# Reading a Helical Interface: Swaps on a Minibinder for Prp

The surface that this binder covers is built mostly from target helices, and it is low and greasy: alanines, glycines and valines, with a few larger hydrophobic side chains and an arginine at the edge. It belongs to the ribosomal processing cysteine protease Prp from *Paenibacillus*. The binder is a 73-residue helical minibinder. Everything below, structures and outcomes alike, is computed; no assay has tested any of it.

Target, Prp: MITVTFVRSAANRRIVSFAVSGHADYAKRGRDIVCAGVSAVTVGTVNAIEAVAGVALPASMRDGWVQSDIPTQADPSVDERVQLLLEGMAVMIDTIQQSYGKYVAIQEQLVE

Starting binder: SSVSFEELRREAEKLPDEAAVKLLSALFEVFAKAADTDEGREVAEKAKGMSPGEAKEYVLKELIAFLERQRNQ

Predicted starting complex, target first:
Amino acid sequence: MITVTFVRSAANRRIVSFAVSGHADYAKRGRDIVCAGVSAVTVGTVNAIEAVAGVALPASMRDGWVQSDIPTQADPSVDERVQLLLEGMAVMIDTIQQSYGKYVAIQEQLVE
Amino acid sequence: SSVSFEELRREAEKLPDEAAVKLLSALFEVFAKAADTDEGREVAEKAKGMSPGEAKEYVLKELIAFLERQRNQ
Repeated sequence: MITVTFVRSAANRRIVSFAVSGHADYAKRGRDIVCAGVSAVTVGTVNAIEAVAGVALPASMRDGWVQSDIPTQADPSVDERVQLLLEGMAVMIDTIQQSYGKYVAIQEQLVE
Repeated sequence: SSVSFEELRREAEKLPDEAAVKLLSALFEVFAKAADTDEGREVAEKAKGMSPGEAKEYVLKELIAFLERQRNQ
């Protein structure tokens, strides 16, 4: 089971952090195709946030999981770009989960 | 910039060709829109005229080149 968690502000629904953890046991031709899809979306989004929005996230990898806080950017237009890219990540992971629902859990947590 | 696009390439290359084209095209459209350009849509349209293997290589190459150009701005 891969678990993808989005933590959002209860006040405005802004994504304030994400975490991707676990492994899918869906092994086929090169093993973990579901893991590869989730990893490509996650790594791709972190890369795009740096390249397109100019923000280097405090992302970390530990023991097969990825986590990052999403600090609010002082420039609102930059913060909006970061959020757009993260919302795109959420949609793509939802798409993967619809095809491979036994192997991906998506969780949402609200914080004040 | 310490971010490398090699991990994106490695993970994408593990995907079956048709799934990779679909996922990478969707990623590119989102990333290009965040940069106020339609390049992702244009690449996706051109890829439709290719075999799945050719389309995967084309879309992946164009996505990485796009991110490199954005990083260097």

In the starting model, the binder's first two helices do most of the work. Leu8 and Glu11 on helix 1 lie against target Ala40, while Leu15, in the loop that follows, sits on target Ile33, Ala36 and Gly37. On helix 2, Leu23, Leu27, Val30 and Phe31 run along the target from Gly37 to Met92. Helix 4 adds Leu67, Gln70 and Arg71 around target Ala51. At the edge, binder Asp36 forms a salt bridge with target Arg81.

Each step makes one or more swaps in the working design, the best version so far. A swap is carried forward only if the new version is predicted to do better.

## Step 1: E7D/P16R/A26G

E7D/P16R/A26G seems to diminish affinity, by the model's prediction, so the working design stays as it is. Before the swaps, Glu7 on helix 1 touches target Val43, Pro16 in the loop rests on target Ile33, and Ala26 on helix 2 only grazes target Met92. The model settles on no reliable pose for the variant, so its new contacts cannot be read. One plausible contributor is P16R, which brings a positive charge to a stretch of target that already holds Lys28, Arg29 and Arg31. The three swaps came together, so none can be singled out.

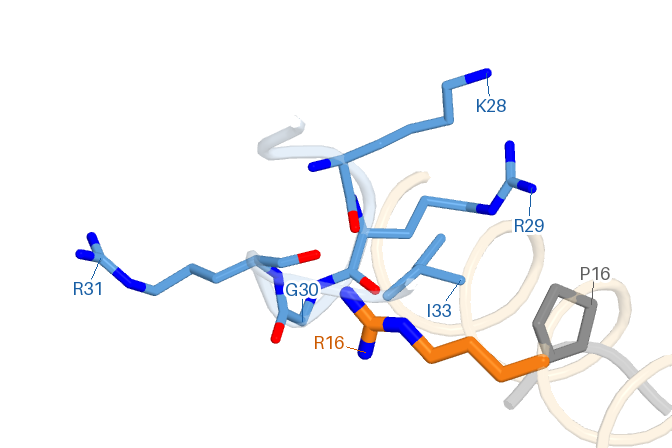
P16R near target Lys28, Arg29, Gly30, Arg31 and Ile33, with the variant laid onto the earlier design's pose; the old side chain is gray, the new one orange and the target's residues blue. Dashes in these pictures mark polar contacts in a single prediction; a bond that most other predictions lack is treated as absent in the text.

## Step 2: S4V

The S4V variant of the binder loses affinity in the prediction, and the working design is unchanged. Ser4 sits in the loop before helix 1, with only a light touch on target Asn47. Valine swaps a small polar side chain for a greasy one beside a polar neighbor, which may suit this spot less well. The variant's pose is too uncertain to confirm that.

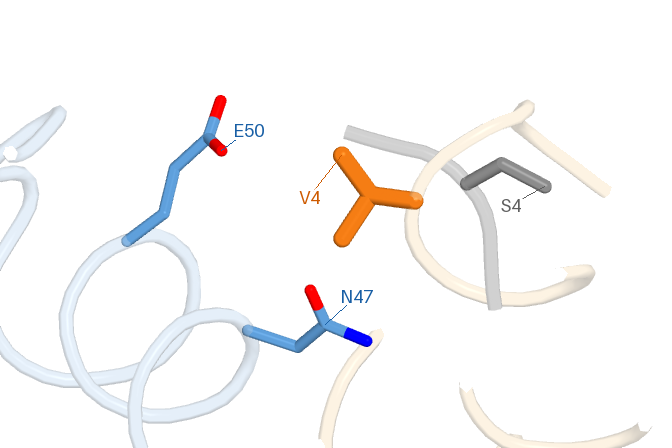
S4V beside target Asn47 and Glu50.

## Step 3: E11Y/L23Y/F31H

E11Y/L23Y/F31H is evaluated for its effect on binding to the target, and the predicted call is unfavorable. The working design stands. All three positions face the target: Glu11 meets Ser39 and Ala40, Leu23 packs against Gly37 and Val41, and Phe31 covers Gly44, Thr45, Ala48 and Leu85. No dependable pose emerges for the variant. A likely part of the trouble is that F31H puts a more polar ring on a mostly greasy patch, but the test cannot separate it from the other two swaps.

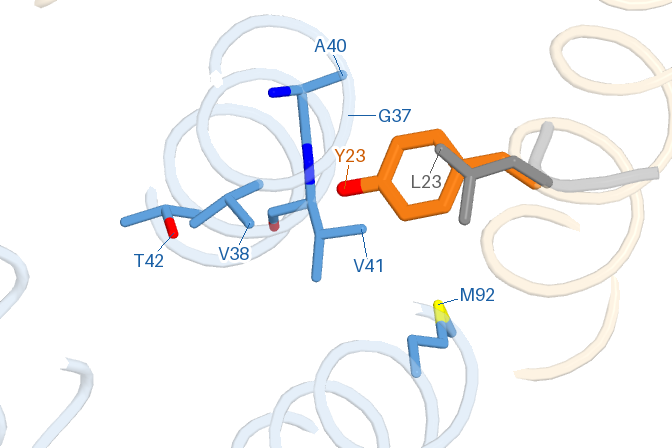
L23Y near target Gly37, Val38, Ala40, Val41, Thr42 and Met92, with the variant laid onto the earlier design's pose.

## Step 4: L27M

Here L27M is evaluated alone. This binder is predicted to bind far more strongly than the working design, and it becomes the new one. Leu27, in the middle of helix 2, packs against target Val41 and Met92. Met27 keeps both contacts and adds Ala40. Methionine is longer and more flexible than leucine yet still greasy, which probably helps it reach across this shallow surface. As a single swap, it earns the predicted gain by itself.

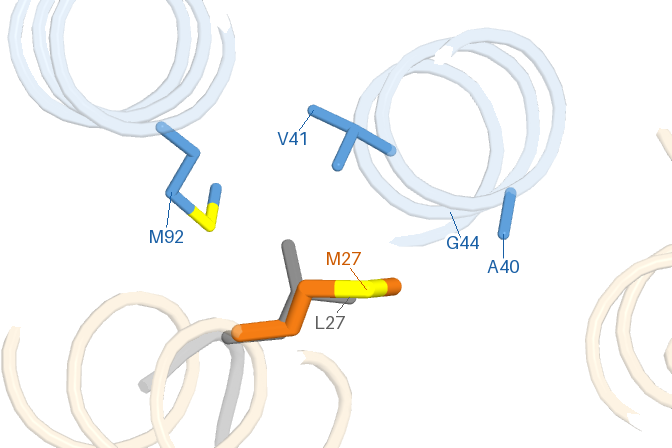
L27M against target Ala40, Val41, Gly44 and Met92.

## Step 5: E11A/L23P/M27N

The E11A/L23P/M27N variant is predicted to engage the target far less strongly than the working design does, so Met27 and its neighbors stay. The swaps strike Glu11 on helix 1, which touches target Ser39 and Ala40, and two helix 2 residues that pack on the target's greasy groove. Proline tends to break helices, and asparagine is polar where Met27 is greasy; either could contribute. With no trustworthy pose and three swaps at once, the blame cannot be divided.

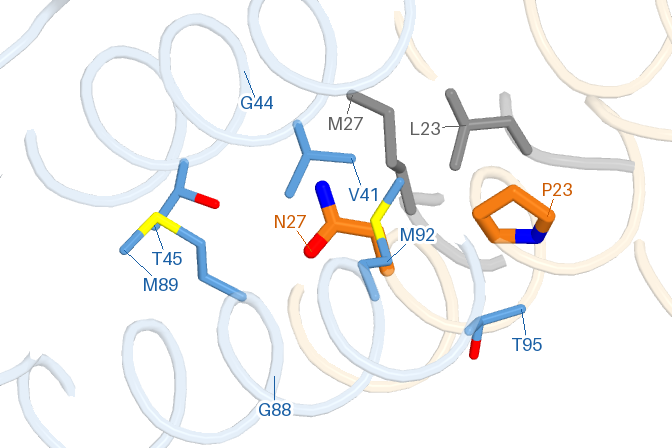
M27N and L23P near target Val41, Gly44, Thr45, Gly88, Met89, Met92 and Thr95.

## Step 6: E7L/D36V

E7L/D36V seems to enhance affinity, according to the prediction, and both swaps enter the working design. Glu7 on helix 1 packs on target Val43, and Leu7 keeps that contact. Asp36, in the loop after helix 2, gives up its salt bridge with target Arg81, and Val36 finds no steady partner. A greasy leucine probably suits Val43 better than a charged glutamate does. Since the swaps came as a pair, that remains a guess, but the pair is predicted to improve binding despite losing a salt bridge.

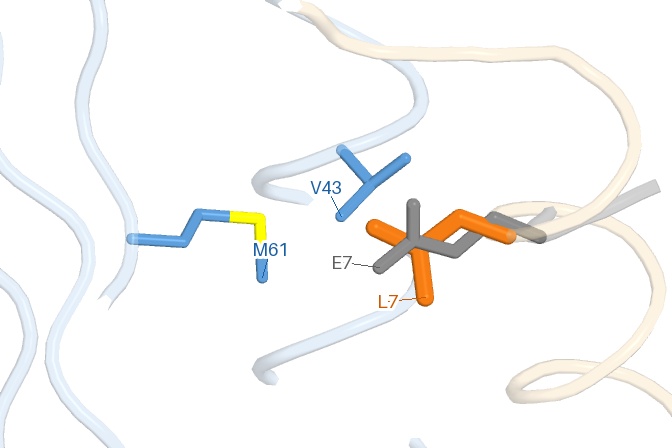
E7L beside target Val43 and Met61.

## Step 7: L23F

The L23F variant of the binder loses a great deal of affinity in the prediction, and Leu23 remains in the working design. This helix 2 leucine packs on target Gly37 and Val41. Phenylalanine is just as greasy but bulkier, so the likely problem is size rather than polarity. The model offers no firm pose to show where the ring would go. Because this swap stands alone, the predicted loss belongs to it.

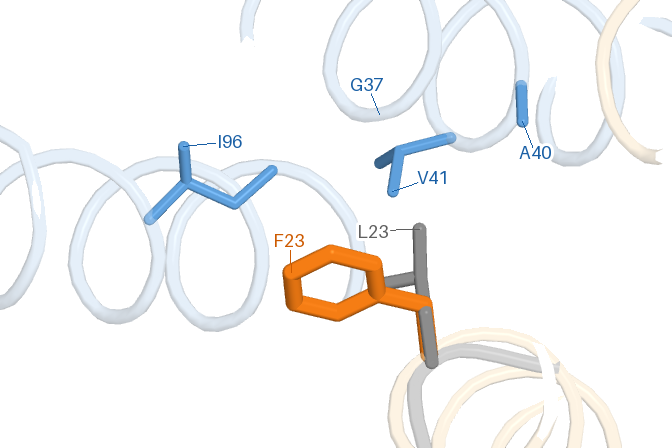
L23F near target Gly37, Ala40, Val41 and Ile96.

## Step 8: L15R

L15R is evaluated for its effect on binding to the target, and the predicted call is strongly unfavorable. The working design keeps Leu15, the loop residue that sits on target Ile33, Ala36 and Gly37. Arginine brings a long, charged side chain to a spot where leucine meets only small or greasy partners, and that mismatch is the probable cause. The variant's own contacts are not modelled clearly enough to list.

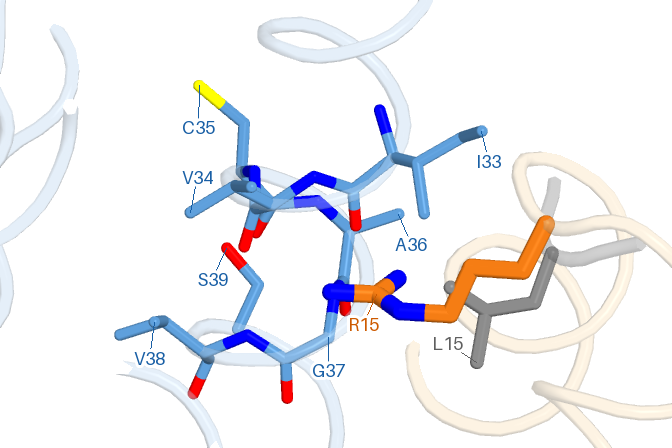
L15R near target Ile33, Val34, Cys35, Ala36, Gly37, Val38 and Ser39, with the variant laid onto the earlier design's pose.

## Step 9: L15A/P16I/F66Y

Next, L15A/P16I/F66Y is evaluated. This binder is predicted to bind far more weakly than the working design, which is kept. Leu15 and Pro16 together cover target Ile33, with Leu15 also reaching Ala36 and Gly37; Phe66 on helix 4 just brushes target Val52. L15A removes most of a greasy side chain, which may leave this end of the interface underfilled. The pose is unclear, and the other two swaps could share in the loss.

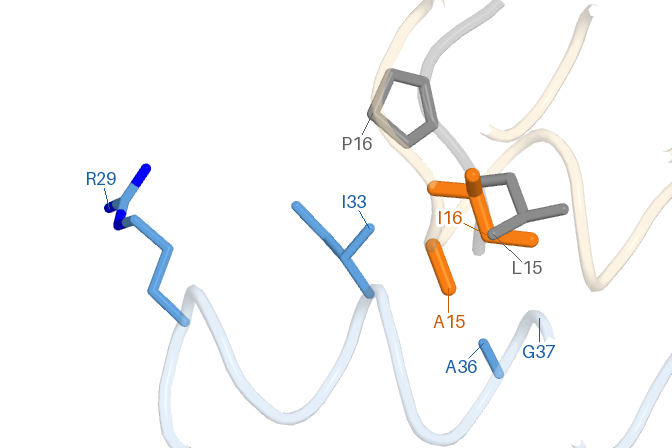
L15A and P16I near target Arg29, Ile33, Ala36 and Gly37.

## Step 10: L15P/M27F/A35G

The L15P/M27F/A35G variant is predicted to engage the target far less strongly than the working design did, and nothing carries forward. Leu15 is back under test, along with Met27, which packs on target Ala40, Val41 and Met92, and Ala35, which lightly touches target Val52 from helix 2. M27F trades a flexible side chain for a rigid ring, a possible handicap on a shallow surface. With no secure pose, the three effects stay tangled.

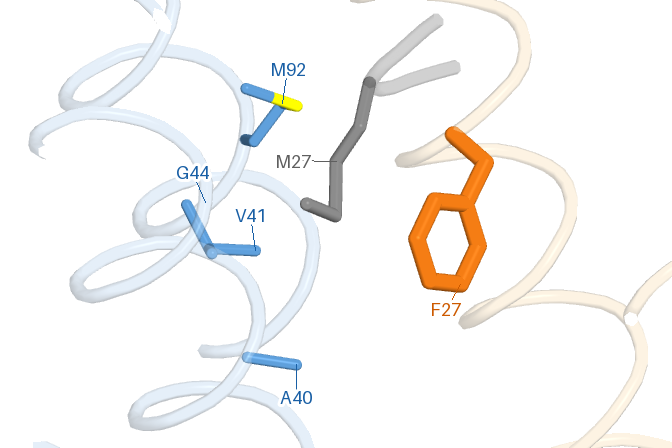
M27F near target Ala40, Val41, Gly44 and Met92, with the variant laid onto the earlier design's pose.

## Step 11: L23M/F31M/A35E

L23M/F31M/A35E seems to diminish affinity sharply, in the model's estimate, and the working design holds. Methionine replaces two helix 2 anchors: Leu23, on target Gly37 and Val41, and Phe31, on target Gly44, Thr45, Ala48 and Leu85. A35E also places a charge close to target Val52, which is a likely burden. The pose is unresolved, so the share of each swap is unknown. Still, the methionine that helps at position 27 brings no visible benefit here.

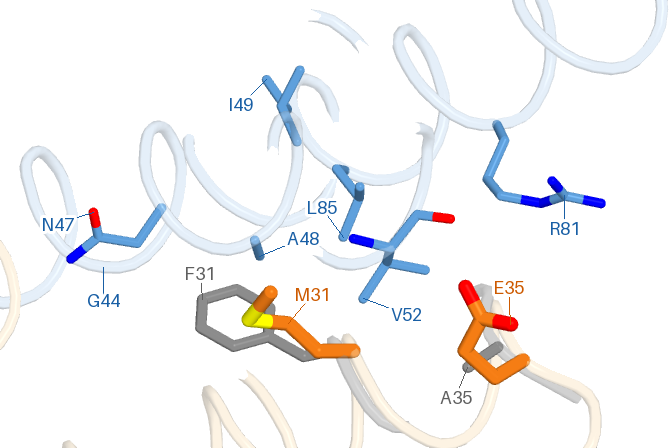
F31M and A35E near target Gly44, Asn47, Ala48, Ile49, Val52, Arg81 and Leu85, with the variant laid onto the earlier design's pose.

## Step 12: S2A/L15H/L67F

The S2A/L15H/L67F variant of the binder loses much of its affinity in the prediction, so the working design is unchanged. Ser2 has no steady contact with the target, which makes S2A a less likely culprit. Leu15 packs on target Ile33, Ala36 and Gly37, and Leu67 on helix 4 packs on target Ala48 and Ala51. L15H sets a polar ring against a greasy patch, a probable weakness. L67F may matter too, and no reliable pose helps to decide.

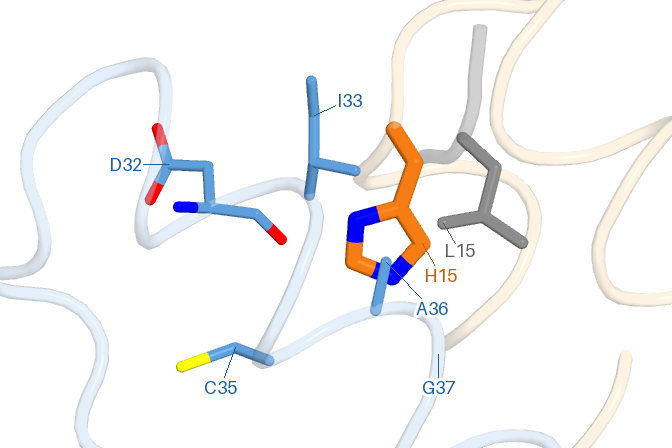
L15H near target Asp32, Ile33, Cys35, Ala36 and Gly37.

## Step 13: L23V

L23V is evaluated for its effect on binding to the target, and the predicted call is strongly unfavorable. Leu23 stays in the working design. This time the pose is readable: Val23 only grazes target Gly37 and Val41, where leucine packs firmly. Elsewhere, binder Val3 gains target Glu50 and Met27 gains target Gly44, but these do not make up the difference. Valine is shorter than leucine, so it probably fills the space less well.

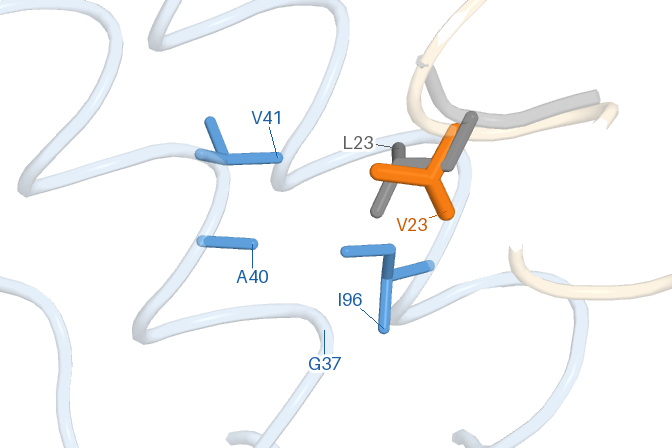
L23V near target Gly37, Ala40, Val41 and Ile96.

## Step 14: Q70H

Now Q70H is evaluated. This binder is predicted to bind far more weakly than the working design, which keeps its glutamine. Gln70 on helix 4 packs on target Ala51 and Val52; His70 holds only Ala51, while binder Phe66 picks up Val52. The backbone hydrogen bond from binder Ala34 to target Arg81 also disappears. That loss may contribute, though the contacts alone do not clearly account for so large a drop.

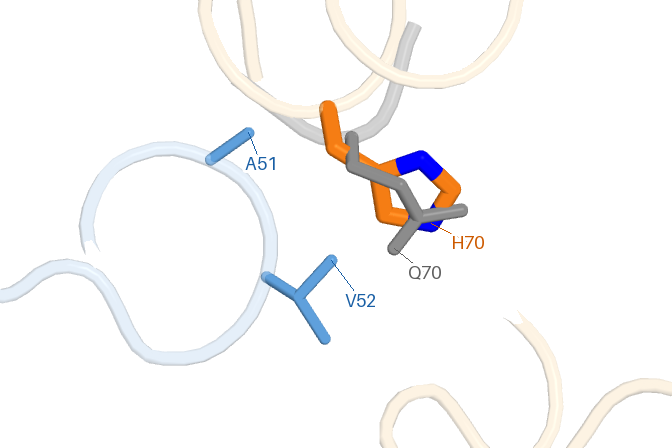
Q70H beside target Ala51 and Val52.

## Step 15: Q70Y

The Q70Y variant is predicted to engage the target far less strongly than the working design did, so Gln70 remains. Tyr70 behaves much like His70: it keeps target Ala51 and gives up Val52, which Phe66 again takes over. Both replacements put an aromatic ring where a flexible side chain had been, and that may be what the site tolerates poorly. The contact changes are small beside the predicted loss, so the explanation is incomplete.

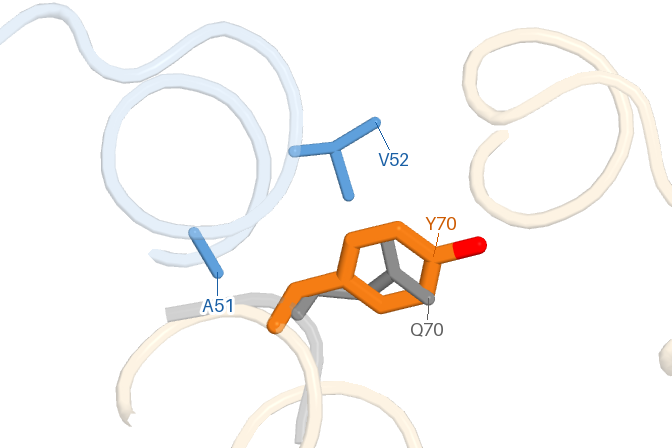
Q70Y beside target Ala51 and Val52.

## Step 16: L7A/L63I/E68K

L7A/L63I/E68K seems to enhance affinity, again as a prediction, and all three swaps join the working design. Ala7 now only skims target Val43, where Leu7 had packed. Residues 63 and 68, both on helix 4, have no steady target contact before or after. Meanwhile, the unchanged Leu23 gains target Ile96. The contacts do not show which swap brings the improvement, or why.

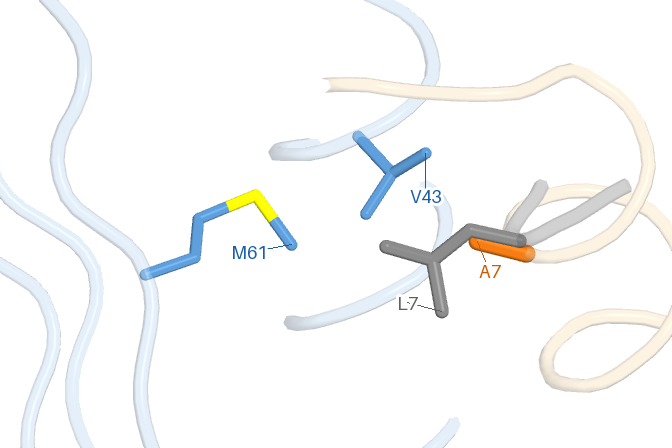
L7A beside target Val43 and Met61.

## The final design

The best design overall is the one that leaves this last step. It differs from the start by E7A, L27M, D36V, L63I and E68K, and it is predicted to bind far better than the start, with a confidently modelled interface.

Final binder: SSVSFEALRREAEKLPDEAAVKLLSAMFEVFAKAAVTDEGREVAEKAKGMSPGEAKEYVLKEIIAFLKRQRNQ

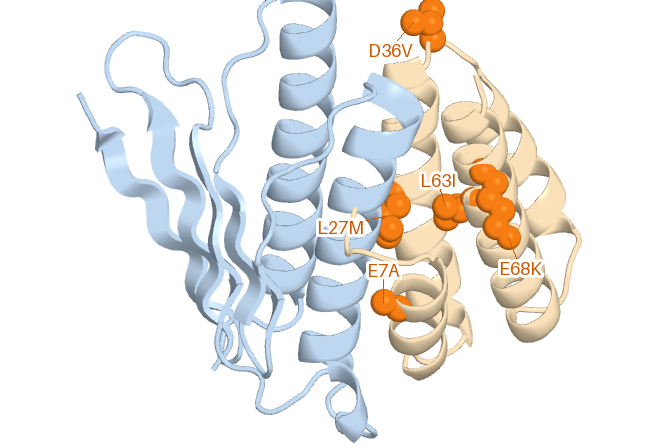
The whole final complex, with the target pale blue, the binder pale orange and the side chains that differ from the start shown as orange spheres.

## What this target wants from a binder

The predictions favor greasy side chains of well-judged size along the target's helical groove. Position 23 is the clearest case: leucine stays, while phenylalanine and valine, each tested alone, are both predicted to cost a great deal. Tyrosine, proline and methionine also sit in losing combinations. Position 27 favors methionine over leucine; asparagine and phenylalanine fare poorly there, but only in company.

At position 15, the predictions favor leucine over target Ile33, Ala36 and Gly37. Arginine fails there alone, and alanine, proline and histidine appear in failing groups. Phe31 is worth keeping over Gly44, Thr45, Ala48 and Leu85, although its two replacements were never tested alone. On helix 4, Gln70 is preferred to either aromatic ring tried.

The edges are less certain. Position 7 moves from glutamate to leucine to alanine across improving sets, so a firm grip on target Val43 does not seem essential. The salt bridge to target Arg81 also appears dispensable, at least alongside E7L. What to avoid, on these predictions, is charge at position 15, a change of size at position 23 and an aromatic ring at position 70. Whether the final design truly binds remains a question for experiment.